# Nanobody substitutions against a phosphohydrolase

The starting design is a 123-residue nanobody that sits across helices and loops of its target, a phosphohydrolase from Pseudomonadota, mainly through CDR2. All structures and outcomes here are computational predictions, and none comes from experiment.

Starting nanobody: QVQLVETGGGLVQPGGSLRLSCTASGFTFGDYSMNWVRQAPGKGLEWLSRIFGEGEFIKYADSVKGRFTISRDNAKNTLYLQMNSLQPDDTAVYFCARGKEPGGGYNDALASWGQGTQVTVSS

Target: MLELITPTQNILPSFAERLEIFRHQAAGLACIRRWNGACEVTVAQHCVQACDLASSQAAGYALIHDIEEFDTGDIITPVKNTLRRLGVWQRFETEIVLPIRRHFTLLAGLDWPWPQAVLHEVHEIDQRLKATEYRDCVDPSLVRLSAGDLAKPFDEYMLPWSATKAERVFMDRARRVLPALGGCDAG

Numbering is sequential along each chain, not by an antibody scheme. In CDR2, binder Phe52 and Phe57 rest against target Leu53, while binder Arg50, Glu54 and Lys59 form salt bridges to target Glu156, Lys165 and Asp155, respectively. CDR1 reaches target Arg173, and CDR3 meets target Asp52 and Arg176. Every substitution is in the binder.

1. What do p.Phe52Ile and p.Gly105Tyr do, when the phenylalanine lies against target Asp52, Leu53 and Glu156 and the glycine shares a backbone hydrogen bond with target Asp52? The modelled interface deteriorates sharply. No reliable pose emerges; lost ring packing or crowding by tyrosine could be responsible.

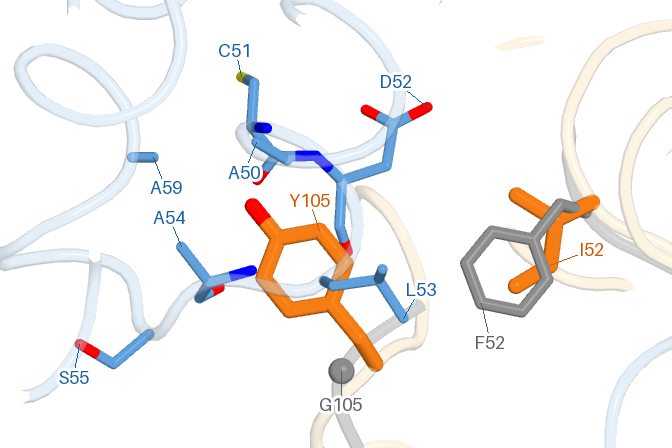
p.Phe52Ile and p.Gly105Tyr are overlaid on the earlier pose near target Asp52 and Leu53, with old side chains gray, new ones orange and target residues blue. Each close-up shows one of several predicted models, with close polar atoms joined by dashes; the description keeps to bonds found in a majority of the models.

2. How does p.Tyr106Gln fare in CDR3, where the tyrosine only grazes target Leu53? The modelled interface improves greatly, and this becomes the working design. Gln106 nestles against target Leu53 and Phe154, and binder Gly30 gains a backbone hydrogen bond to target Arg173. The slimmer, flexible side chain probably fits where the ring cannot.

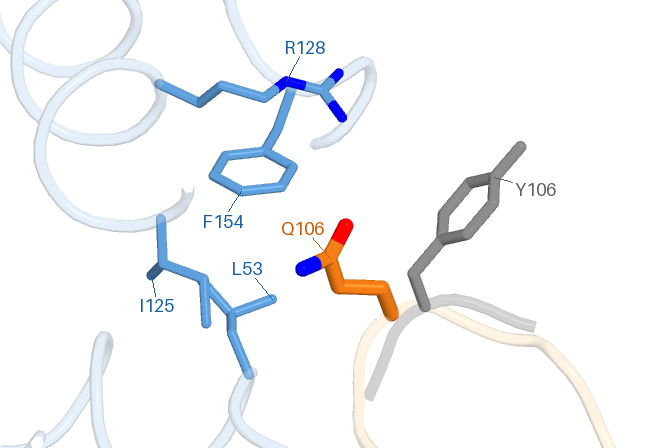
p.Tyr106Gln is shown with target Leu53, Ile125, Arg128 and Phe154.

3. Binder Ile58 pairs its backbone with target Tyr157 and touches Leu159, while binder Pro102 leans on target Arg176. What follows p.Ile58Leu and p.Pro102Asp? The modelled interface deteriorates severely, leaving no dependable pose. Altered branching may disturb the backbone pairing, or losing proline may loosen CDR3.

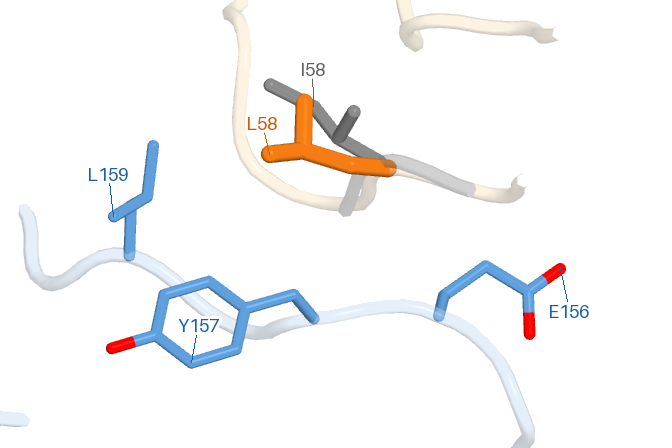
p.Ile58Leu appears beside target Glu156, Tyr157 and Leu159.

4. Binder Glu54 contacts target Trp161, Lys165 and Val169, close to negative Asp172; binder Phe57 covers target Leu53, Leu129, Thr132, Phe154, Glu156 and Met158. What comes of p.Glu54Tyr with p.Phe57Arg? The result is a large deterioration, with the binder's placement unresolved. Removing a salt bridge and putting charge in a mostly nonpolar patch are both plausible causes.

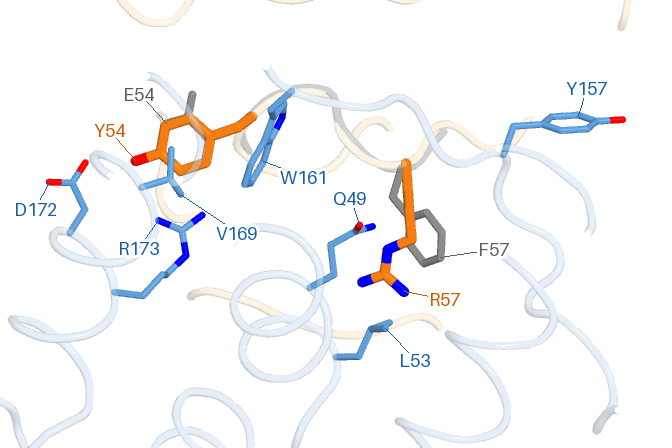
p.Glu54Tyr and p.Phe57Arg are overlaid on the earlier pose near target Leu53, Trp161 and Val169.

5. What happens with p.Gly103Ile and p.Gly105Val, where the first glycine skims target Asp52 and Arg176 and the second bonds to that aspartate's backbone? The modelled interface deteriorates markedly. Ile103 meets target Arg173 and Arg176, but Val105 loses the backbone bond, and CDR1 loses its hydrogen bond and salt bridge to target Arg173. The added bulk may shift the binder.

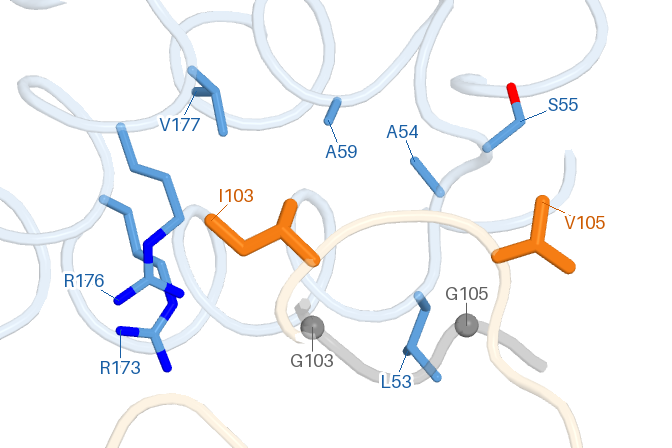
p.Gly103Ile and p.Gly105Val are shown with target Ala54, Arg173 and Arg176.

6. What does p.Glu54Leu do alone, replacing the glutamate that bridges to target Lys165 and lies against Trp161 and Val169? It makes the modelled interface deteriorate greatly. There is no trustworthy pose to inspect, but nonpolar bulk seems unable to replace the charge pairing.

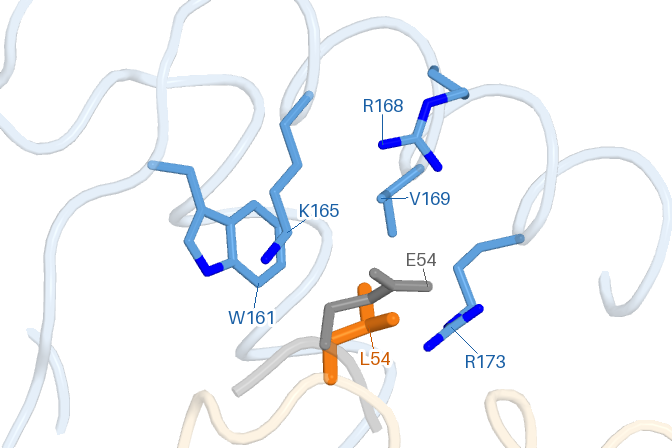
p.Glu54Leu appears among target Trp161, Lys165, Arg168 and Val169.

7. Binder Phe52 contacts target Asp52, Leu53 and Glu156, and binder Gly55 brushes target Leu159. How do p.Phe52Asp and p.Gly55Leu fare? The modelled interface deteriorates steeply, and the pose becomes uncertain. The new aspartate may repel the two target acids, while leucine may strain the CDR2 turn.

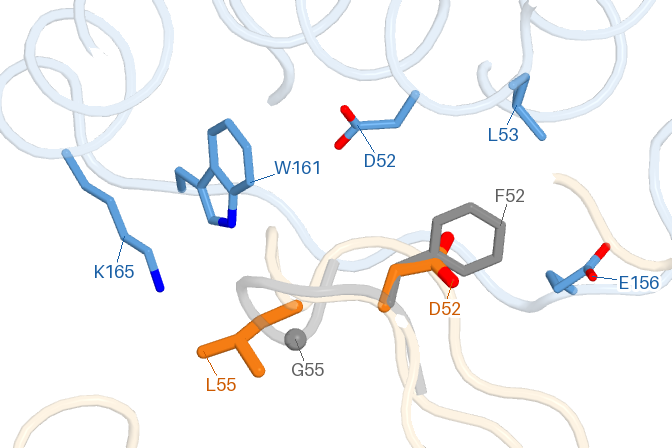
p.Phe52Asp and p.Gly55Leu are overlaid on the earlier pose near target Asp52, Leu53 and Glu156.

8. What follows p.Phe52Tyr and p.Phe57Met, which change two rings that both touch target Leu53 and Glu156? The modelled interface deteriorates. Tyr52 hydrogen-bonds to target Glu156 but leaves target Asp52, and Met57 retains only target Phe154 and Glu156. Reduced packing may be the cost, though this trial cannot apportion it.

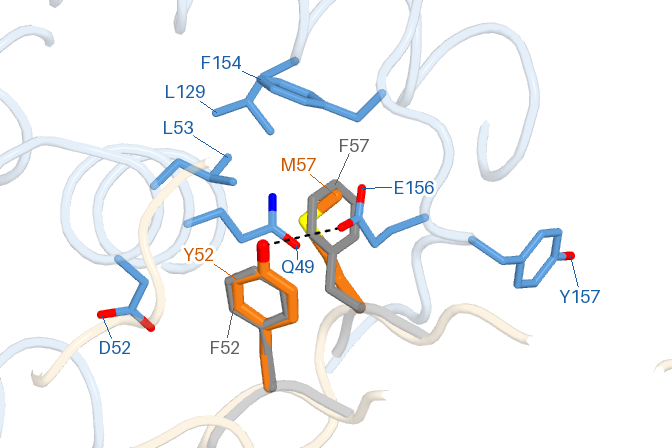
p.Phe52Tyr and p.Phe57Met are shown with target Leu53, Phe154 and Glu156.

9. Binder Glu101 has no lasting target contact, whereas binder Gly105 bonds to the backbone of target Asp52. What do p.Glu101Arg and p.Gly105Pro bring? Together they cause the modelled interface to deteriorate. Arg101 approaches target Arg176, Pro105 loses the bond, and CDR1's bonds to target Arg173 disappear. Charge repulsion and proline's rigid backbone, which lacks an amide hydrogen, may both contribute.

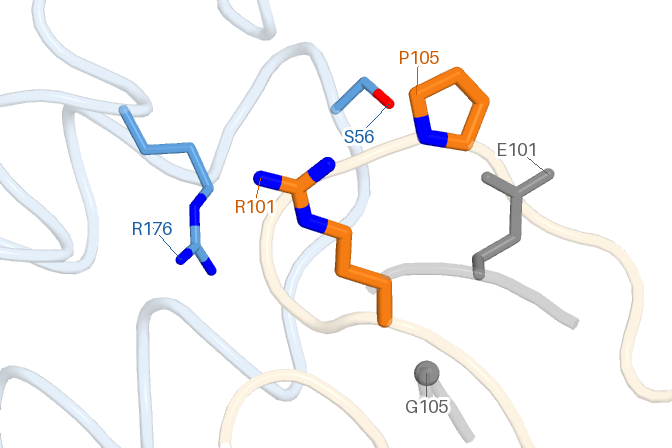
p.Glu101Arg and p.Gly105Pro appear near target Ser56 and Arg176, with the earlier binder overlaid on the new pose.

10. Binder Gly55 lightly touches target Leu159; binder Glu56 pairs with that leucine's backbone and lies against target Gln49 and Trp161, near Asp52. What results from p.Gly55Pro and p.Glu56Arg? The modelled interface deteriorates heavily, with no convincing pose. Proline may distort the turn, or arginine may be too large.

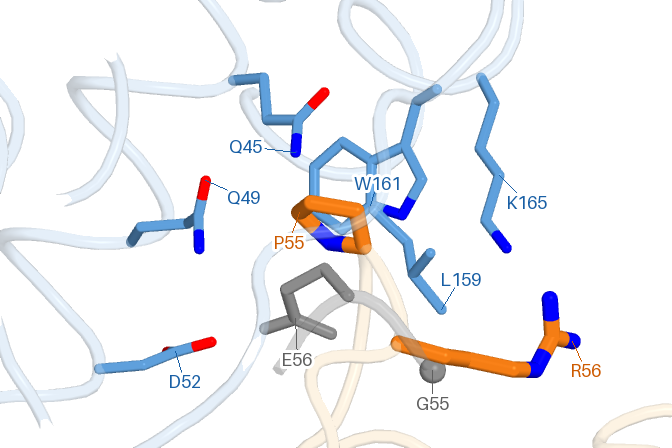
p.Gly55Pro and p.Glu56Arg are overlaid on the earlier pose near target Gln49, Leu159 and Trp161.

11. How does p.Phe57Met fare with p.Ala109Asp, when the ring covers the patch around target Leu129 and the alanine has no consistent contact? The modelled interface improves, and both enter the working design. Met57 touches target Leu129, Phe154 and Glu156, and binder Gln106 gains a backbone bond to target Leu53. Asp109 finds no steady partner, so contacts do not reveal which substitution helps. Methionine's acceptance here casts suspicion on the tyrosine in trial 8.

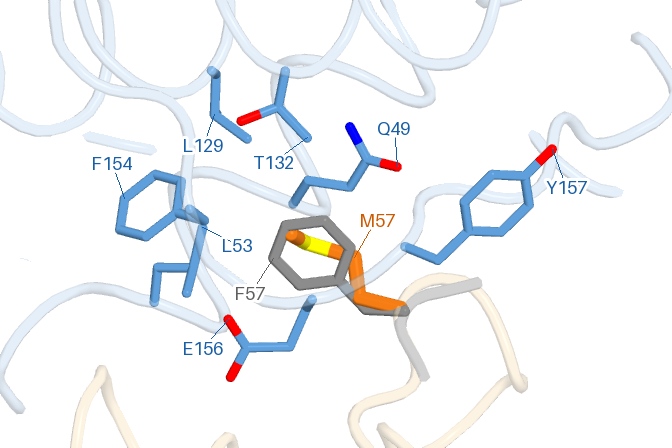
p.Phe57Met is shown with target Leu129, Phe154 and Glu156.

12. What is the effect of p.Gly30Pro, where the glycine backbone hydrogen-bonds to target Arg173? The modelled interface deteriorates. Pro30 merely grazes the arginine, probably because its ring restricts the backbone geometry that the bond needs.

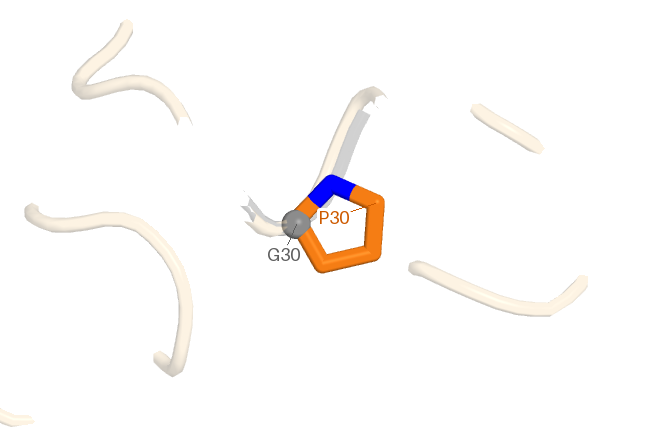
p.Gly30Pro is shown with no target residue near enough to draw.

13. What does p.Glu101Arg do by itself, at a position with no regular target contact? A large deterioration of the modelled interface follows. Arg101 just reaches target Ser56, binder Gly104 gains a backbone bond to target Asp52, and binder Gln106 loses its own to target Leu53. The charge reversal may rearrange CDR3.

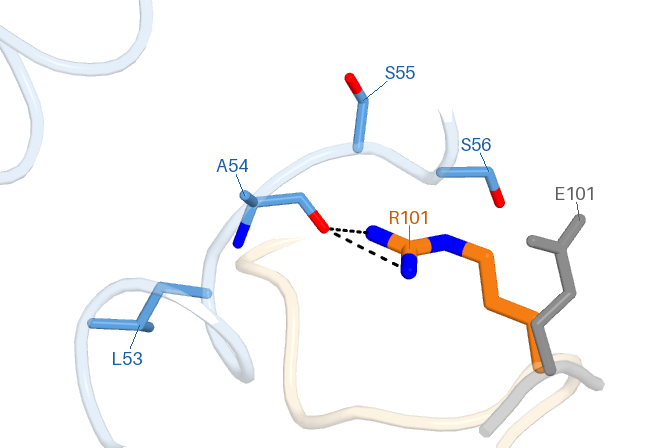
p.Glu101Arg appears beside target Leu53, Ala54, Ser55 and Ser56.

14. Binder Glu56 contacts target Gln49, Leu159 and Trp161; binder Lys59 bridges to target Asp155 and touches Glu156. What comes of p.Glu56Asp with p.Lys59Ser? The modelled interface deteriorates sharply. Asp56 and Ser59 hydrogen-bond to target Gln49 and Glu156, respectively, but the salt bridge goes, as does binder Phe52's packing against target Asp52. The new bonds apparently cannot compensate.

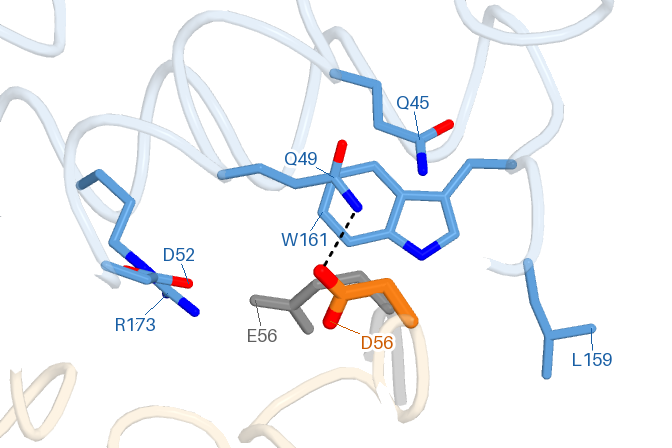
p.Glu56Asp is shown with target Gln49, Leu159 and Trp161.

15. Binder Asp31 now bridges to target Arg173 and Arg176, while binder Glu56 rests on target Gln49 and Trp161, near Asp52. How do p.Asp31Gln and p.Glu56Gly fare? The modelled interface improves, and the working design takes both. Gln31 hydrogen-bonds to target Arg176 and the backbone of Asp172, Gly56 keeps the backbone bond to target Leu159, and binder Gln106 gains a hydrogen bond to target Glu124. Relief of repulsion near target Asp52 may help offset lost salt bridges and packing, though neither substitution is tested alone.

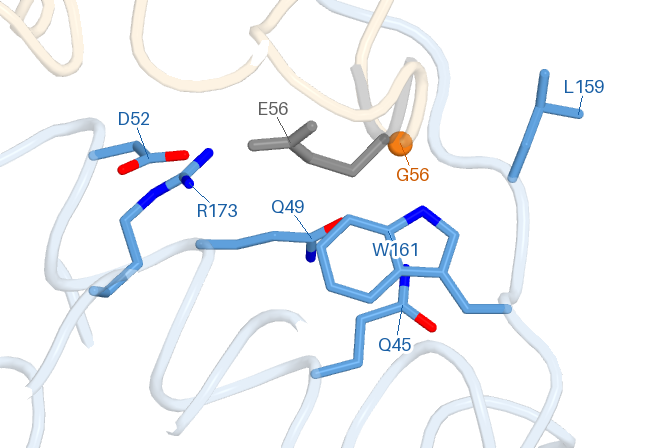
p.Glu56Gly is shown with target Asp52, Leu159 and Trp161.

The best design overall carries p.Asp31Gln, p.Glu56Gly, p.Phe57Met, p.Tyr106Gln and p.Ala109Asp. Its interface is modelled with confidence and improves greatly on the start.

Final nanobody: QVQLVETGGGLVQPGGSLRLSCTASGFTFGQYSMNWVRQAPGKGLEWLSRIFGEGGMIKYADSVKGRFTISRDNAKNTLYLQMNSLQPDDTAVYFCARGKEPGGGQNDDLASWGQGTQVTVSS

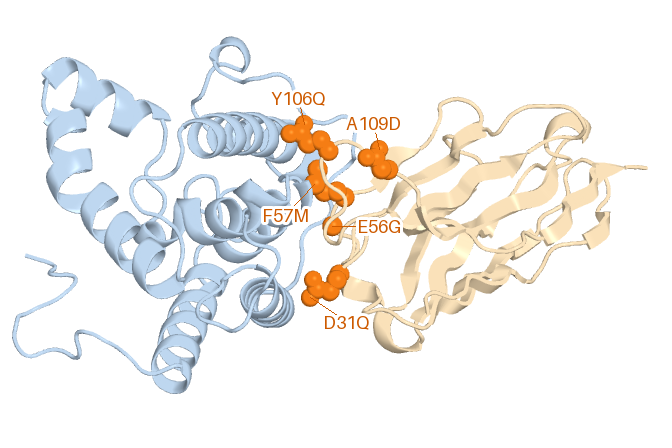
The final complex shows the target in pale blue, the binder in pale orange and side chains that differ from the start as orange spheres.

Against this target, the predictions favor an interface carried by CDR2, with binder positions 56 and 58 pairing their backbones with target Leu159 and Tyr157. They favor binder Phe52 on target Leu53, a nonpolar side chain at binder 57, and binder Arg50, Glu54 and Lys59 facing opposite charges. Binder position 56 appears to need no side chain. In the flanking binder loops, they favor glutamine at 106 and, less certainly, at 31, with glycine at 30 and 105 for backbone hydrogen bonds.

The predictions argue against leucine at binder 54, proline at 30 and arginine at 101. On the weaker evidence of paired substitutions, they also discourage replacing binder Phe52 or Lys59 and enlarging the glycines at 55, 103 and 105.